# Shaping a minibinder against ribosomal protein uS11

A tryptophan, the bulkiest of the amino acids, sits on a strand in the binding site on uS11, a protein of the small ribosomal subunit. Our 80-residue minibinder lays its first and third helices against that strand and the surface around it. Every effect on binding described here comes from a structure prediction model, as does every structure, and none has been measured in a laboratory.

The target's sequence is: MAKDATRIRRRERKNIASGIAHVNSSFNNTTITITDAQGNAIAWSSAGTMGFKGSRKSTPYAAQVAAEDVAKKAQEHGMRTLEVEVAGPGSGRESALRALQAAGFTVTSIRDVTTIPHNGCRPRKRRRV

The starting binder's sequence is: GREYRRRVFAMVEEIYRRAQLFMEAELAGEEIEVFTRRELERFARDLEAAMRDPIFSGVEKQEFKQVLIIVRTILKKLDQ

Predicted structure:
């Protein structure tokens, strides 16, 4: 595999044209993980790793910066198309999405996967409706 | 309660920071030890426990799930 040590290690890129962006905009942080179709992480970033601290980690600007960072990393794998899954009430959801689009990704779907705490546990819509 | 929440979020931040270093080293073709297997296995167990604990909200548990995916991806790479 690694024959020419300096160049061959860059060949970790697998030409992954499409993937899933998992955007979590919690009260404490904004995190973005891009996976392939099998669920393996390809690239990730967060407001914390971008240097934001405290409450600033959940701001729209911090979300934008984290999204720009992860987009750059995913594009090194040849990725062009994303499905987006968003979770959480944070104000950075829209900013992260816009930053992914501005980086040149085609966003084919957007889905809210927030697990919402209710008056009781409802892990699965089971029955009554 | 409150102290446990702080420890879990501190662990999550540490995982993100070190995972960033791991990814940067991988892209640069450097072989540096950012994590041990034992550490990653412990992180995975602690994240799984946090995901079952009712002290955390659903949104917080979704974050732990994403971090767990990262931890498991790195574990797979170390197992090569």
């Amino acid at each position: 595999m690694a024959k020419d040590a300096t160049r061959i290690r860059r060949r970790e890129r697998k030409n992954i044209a499409s993937g899933i962006a998992h955007v979590n905009s919690s009260f404490n942080n904004t995190t973005i993980t891009i996976t392939d179709a099998q669920g393996n992480a390809i690239a990730w970033s967060s407001a914390g790793t971008m240097g934001f601290k405290g409450s600033r980690k959940s701001t729209p600007y911090a979300a934008q910066v984290a999204a720009e960072d992860v987009a750059k990393k995913a594009q090194e794998h040849g990725m062009r198309t994303l499905e987006v899954e968003v979770a959480g009430p944070g104000s950075g959801r829209e900013s992260a999405l816009r930053a992914l689009q501005a980086a040149g990704f085609t966003v084919t779907s957007i889905r809210d996967v927030t697990t919402i705490p209710h008056n009781g546990c409802r892990p699965r819509k089971r029955r009554r409706v | 309660g409150r102290e446990y929440r702080r420890r879990v979020f501190a662990m999550v931040e540490e995982i993100y920071r070190r995972a960033q270093l791991f990814m940067e080293a991988e892209l640069a073709g450097e072989e540096i030890e950012v994590f041990t297997r034992r550490e990653l296995e412990r992180f995975a167990r602690d994240l799984e426990a946090a995901m079952r604990d009712p002290i955390f909200s659903g949104v917080e548990k979704q974050e732990f799930k994403q971090v767990l995916i990262i931890v498991r991806t790195i574990l797979k790479k170390l197992d090569q």

Each variant is made from the running best and compared with it, and its edits carry forward only if it takes over that role.

## Helix 3 and the target's strands

The binder's Gln66, in helix 3, rests against target His22 and hydrogen-bonds to target Thr31. Does Q66L compromise binding? No, it is predicted to strengthen it, and this variant becomes the running best. Leu66 gives up the hydrogen bond but stays against His22. A nonpolar side chain probably suits this spot because it is easier to remove from water than an amide.

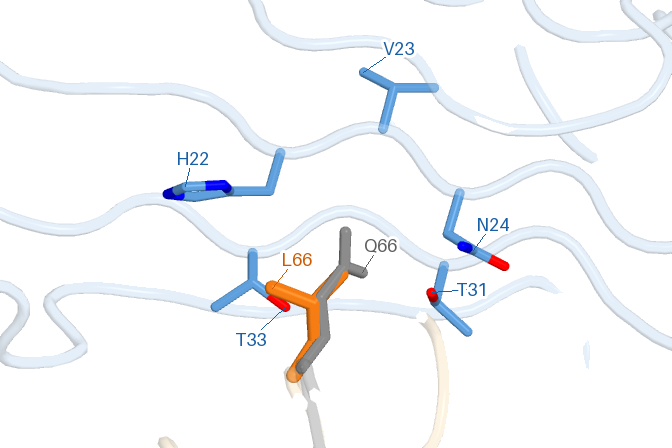
Q66L beside target His22, Thr31 and Thr33, with the old side chain in gray, the new one in orange and target residues in blue. In every panel, a dashed line is a polar contact in that particular model; the text counts only contacts that most of the models share.

The binder's Val59 nestles against target Ser26 and Gly88, while its backbone hydrogen-bonds to target Asn24. With V59F, does the binder hold on any differently? Yes, its predicted hold weakens. Phe59 meets target Gly88 and Pro89 but loses Ser26 and Asn24, suggesting that the ring is too large to sit where valine does.

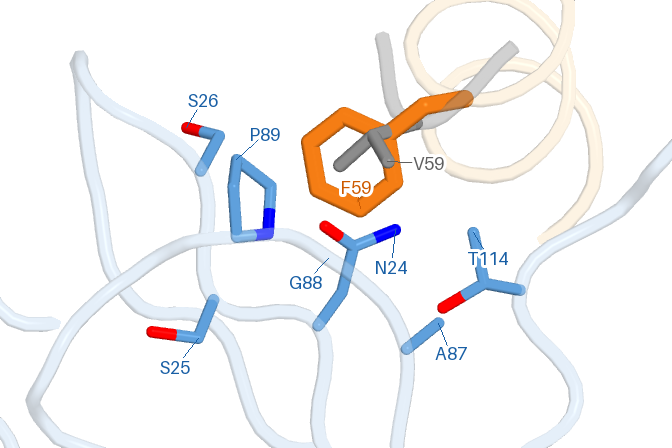
V59F near target Asn24, Ser26, Gly88 and Pro89.

## The end of helix 1 and the face of helix 3

The binder's Leu27, late in helix 1, leans on target Arg11. Is binding tighter or looser after L27R? Neither, really, in the prediction. Arg27 forms a salt bridge with target Glu76, and binder Gln20 gains a hydrogen bond to target Lys73, but binder Val59 lets go of target Asn24 and Ser26. The gains and losses may cancel, or may simply matter little.

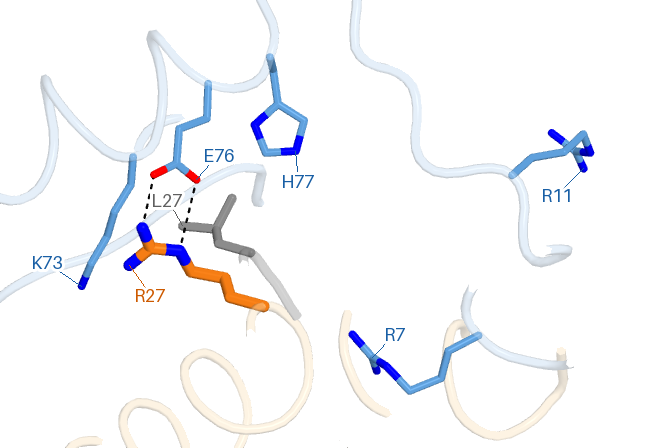
L27R among target Arg11, Lys73, Glu76 and His77.

Binder Leu27, against target Arg11, is followed by a loop whose Glu31 grazes target Asp4. Does L27Q+E31M compromise binding? No, predicted binding is intact. Gln27 hydrogen-bonds to target Glu76, Met31 lies against target Arg7, and the binder shifts position, apparently into an equally acceptable arrangement.

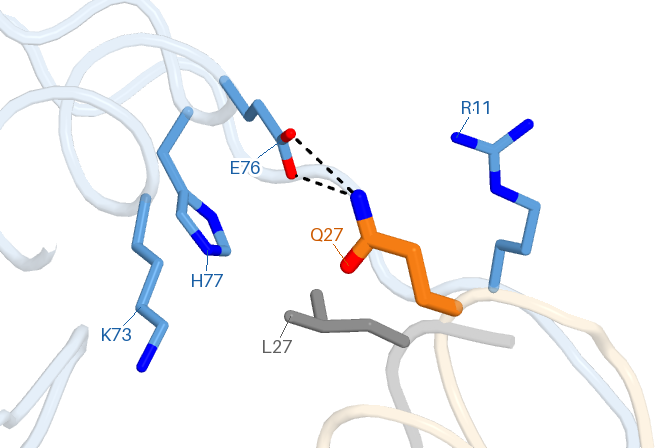
L27Q with target Arg11, Lys73 and Glu76.

Back in helix 3, binder Leu66 sits against target His22. If we swap in L66P, does the hold change? Yes, the modelled binder loses some grip. Pro66 only brushes target Thr33, and binder Val59 loses its backbone hydrogen bond, although binder Glu63 gains a bond to target Ser26. Proline likely both strains the helix and removes useful packing.

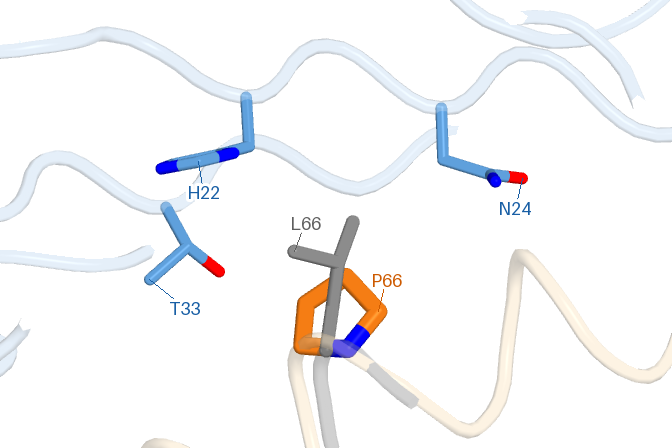
L66P facing target His22, Asn24 and Thr33.

Binder Thr73, in helix 3, touches target Ala41 and hydrogen-bonds to its backbone, while binder Leu27 meets target Arg11. Tighter or looser after L27F+T73V? Much looser, by prediction. Phe27 contacts target Arg11 and Arg13, and Val73 contacts target Asn40 and Ala41 without the hydrogen bond. The binder shifts, parting its Met23 from target Lys73 and its Ile70 from target Thr33. Losing threonine's hydroxyl is a plausible cause, but the paired edits cannot be separated.

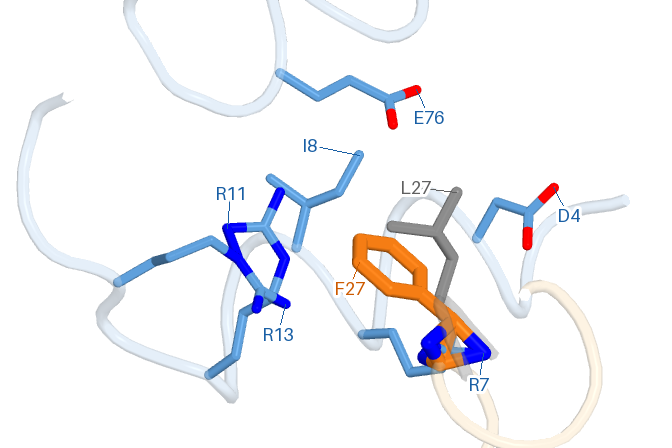
L27F near target Arg11 and Arg13, with the old binder laid onto the new pose.

Does L27I, which reshapes the binder side chain resting on target Arg11, compromise binding? No, computed binding is about the same. Ile27 has no lasting target contact, while binder Gln20 gains a hydrogen bond to target Lys73. The Arg11 contact seems dispensable.

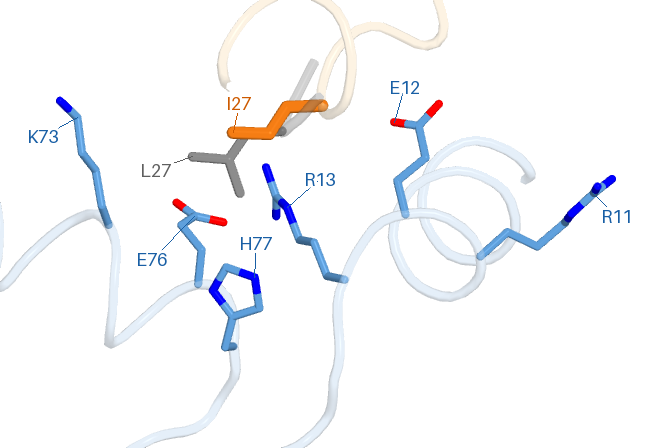
L27I with target Arg11, Lys73 and Glu76.

## Around the target's tryptophan

The binder's small Ala19, in helix 1, lies against target Trp44. Does the binder hold on differently with A19F? Yes, it is predicted to hold far less well. The model cannot place it with confidence, so there are no new contacts to read. Most likely a phenyl ring cannot fit into a space suited to a methyl group.

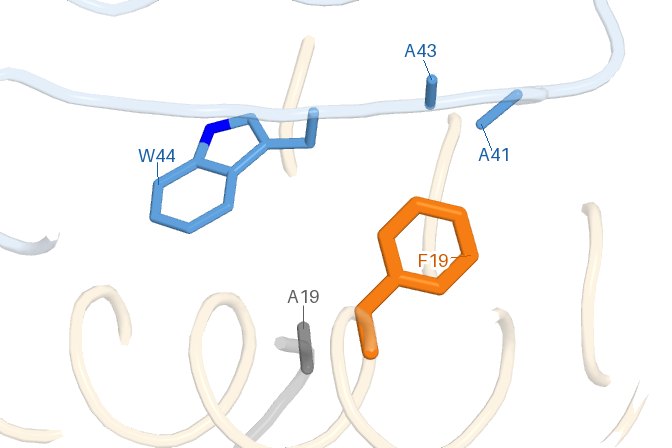
A19F beside target Ala41, Ala43 and Trp44.

Binder Ile70, in helix 3, spans target Thr33 and Trp44, while binder Gly29, in the loop, skims target Arg10. Tighter or looser after G29Y+I70N? Far looser in the prediction, with no reliable placement. Putting a polar amide against Trp44 could be costly, as could losing a flexible loop glycine, and this variant does not distinguish the two.

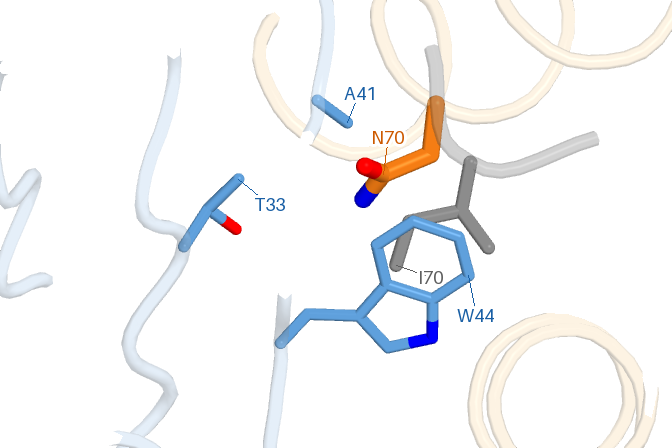
I70N with target Thr33, Ala41 and Trp44.

In helix 1, binder Gln20 touches and hydrogen-bonds to target Thr49. Does Q20S compromise binding? No, it is expected to stay intact. The shorter Ser20 scarcely reaches target Trp44 and Thr49, so the original hydrogen bond probably offers little over bonding to water.

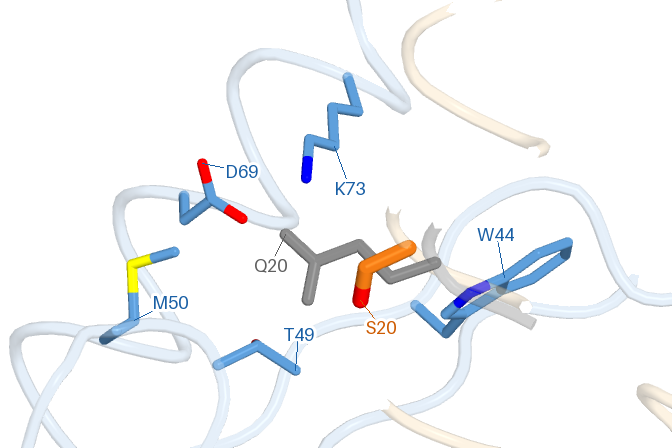
Q20S near target Trp44, Thr49 and Lys73.

## The rim of the interface

Binder Lys76, in helix 3, hydrogen-bonds to target Asn40, whereas binder Leu21, in helix 1, has no consistent target partner. Does L21K+K76R change the hold? Not really, according to the model. Arg76 keeps the bond, Lys21 remains unengaged, and binder Glu31 picks up contact with target Arg9. Either long, positive side chain seems able to serve Asn40.

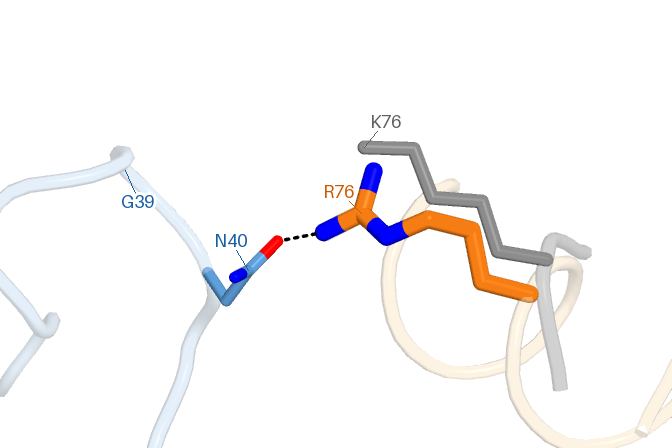
K76R beside target Gly39 and Asn40.

The binder's Glu24, also in helix 1, makes no persistent contact with the target. Tighter or looser after E24W? Looser, the model predicts. Trp24 finds no partner either, and binder Val59 slips off target Ser26. These contacts do not clearly explain the decline.

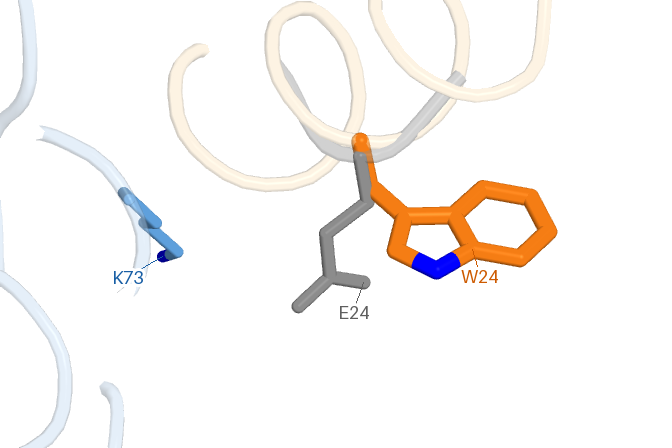
E24W with target Lys73.

Binder Arg17, in the same helix, only just reaches target Thr49. Does R17K compromise binding? No, predicted binding holds steady. Lys17 makes the same glancing contact, as seems reasonable for a peripheral edit that preserves charge.

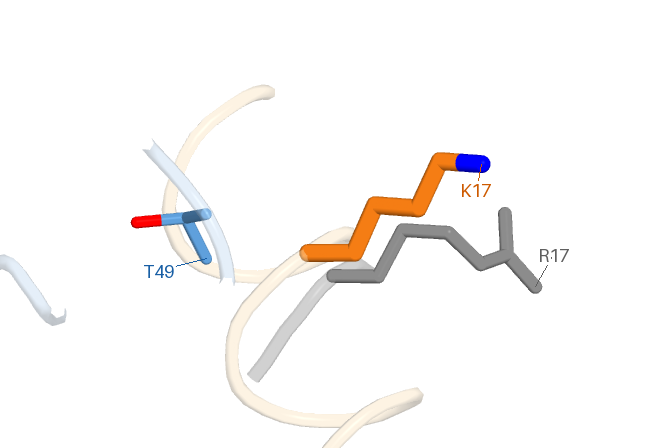
R17K near target Thr49.

## Polar contacts along the helices and loop

Binder Glu13, in helix 1, forms a salt bridge with target Lys57, and binder Leu66 presses on target His22. With E13A+L66H, does the binder hold on any differently? Yes, its computed hold is far weaker, and its position becomes uncertain. Removing the charge pair, putting a polar ring in leucine's place, or both could be responsible.

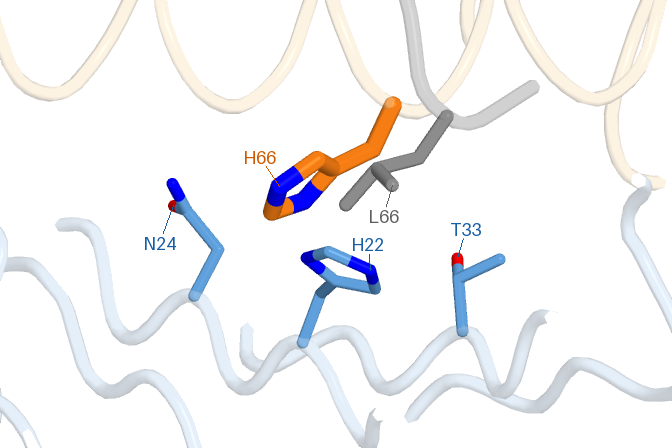
L66H facing target His22, Asn24 and Thr33.

In the binder's loop, Glu31 lightly touches target Asp4. Tighter or looser after E31D? Neither, in the model. The shorter Asp31 has no regular target contact, and binder Val59 loses its backbone bond to target Asn24. Neither interaction appears essential.

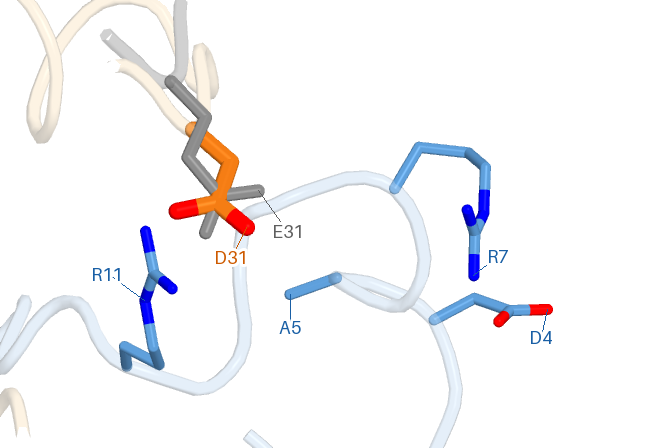
E31D near target Asp4, Arg7 and Arg11.

Binder Thr73 sits on target Ala41 and hydrogen-bonds to its backbone. Does T73W compromise binding? Yes, severely, by prediction. Trp73 contacts target Trp44 instead, while binder Met23, Ile70 and Lys76 lose target Lys73, Thr33 and Asn40, respectively. Both replacements tried for this threonine forfeit the backbone bond, suggesting that a small side chain with a hydroxyl fits best.

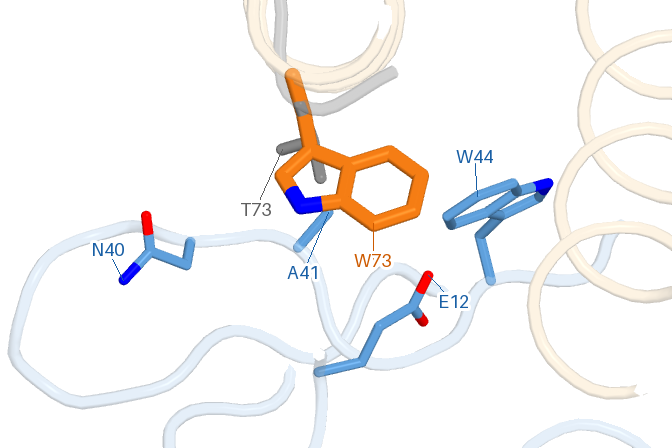
T73W among target Asn40, Ala41 and Trp44.

## Where helix 1 meets the strands

The binder's Met23 lies against target Trp44 and Lys73. If we swap in M23Q, does the hold change? Yes, the binder is predicted to hold on better, making this the running best. Gln23 keeps both contacts and adds a hydrogen bond to the backbone of Trp44, while the backbone of binder Ala19 also bonds to that tryptophan. Glutamine probably works because it offers methionine's reach with a polar tip.

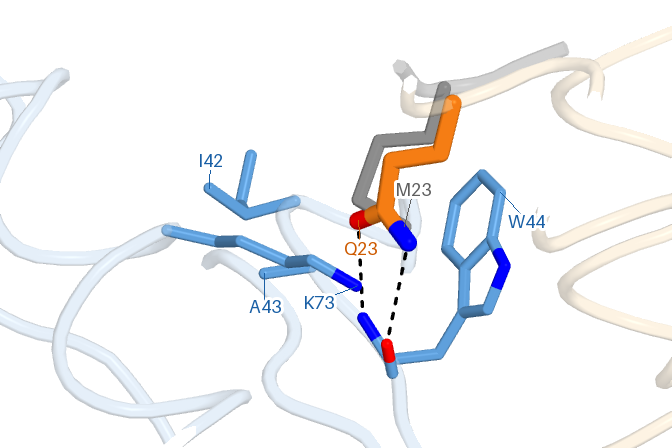
M23Q beside target Ala43, Trp44 and Lys73.

Binder Tyr16, in helix 1, contacts target Thr31 and Ser46 and hydrogen-bonds to the former, while binder Gln62, in helix 3, merely brushes target Asn24, Ala87 and Val113. Tighter or looser after Y16M+Q62H? Much tighter in the prediction, and both edits join the running best. His62 settles against Asn24 and Ala87 and hydrogen-bonds to Asn24. Met16 lightly touches target Thr31, Trp44, Ser45, Ser46 and Thr49, and binder Ile70 loses target Thr33. The gain may reflect histidine's closer fit, methionine's flexibility or both, since neither edit is tested alone.

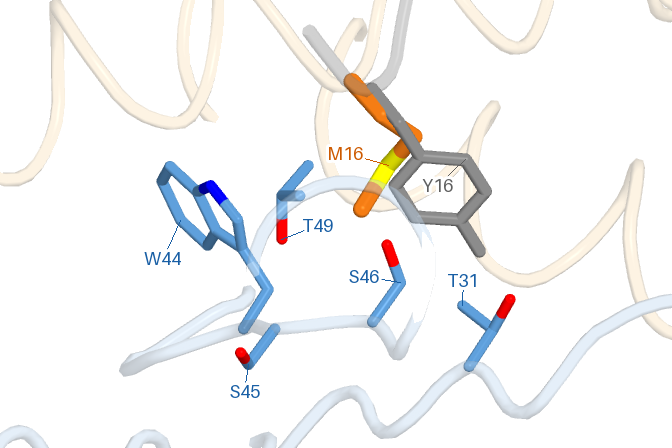
Y16M with target Thr31, Trp44, Ser46 and Thr49.

## What uS11 wants from a binder

The best design overall carries Y16M+M23Q+Q62H+Q66L. It is predicted to bind far better than the start, with a confidently modelled interface.

Its sequence is: GREYRRRVFAMVEEIMRRAQLFQEAELAGEEIEVFTRRELERFARDLEAAMRDPIFSGVEKHEFKLVLIIVRTILKKLDQ

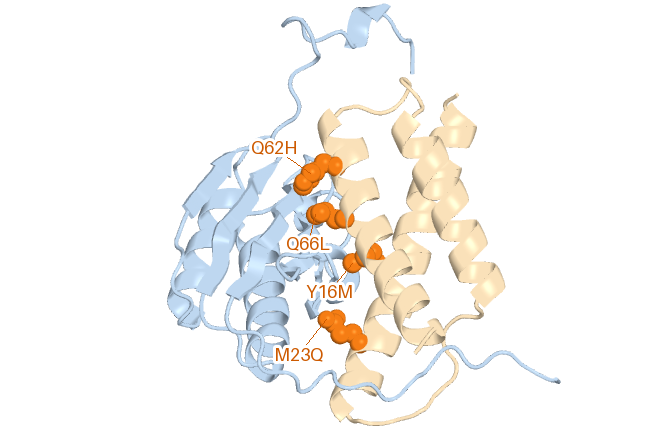
The whole final complex, with the target in pale blue, the binder in pale orange and side chains that differ from the start as orange spheres.

The predictions favor a close fit around target Trp44: a small alanine at binder position 19, a glutamine at 23 that reaches the target's backbone, and probably a nonpolar residue at 70. Along the binder's helix 3, they favor compact valine at 59, leucine at 66 against target His22, and threonine at 73 bonded to target Ala41. Binder Met16 and His62 are favored as a pair. The salt bridge from binder Glu13 to target Lys57 may be worth keeping, though its removal is never tested alone.

Binder positions 17, 20, 21, 27, 31 and 76 each accept at least some change with little predicted effect. The predictions argue against large aromatic side chains at binder positions 19, 24, 59 and 73, and against proline at 66. Overall, they favor side chains sized to the available space, with polar groups placed where the target's backbone can meet them.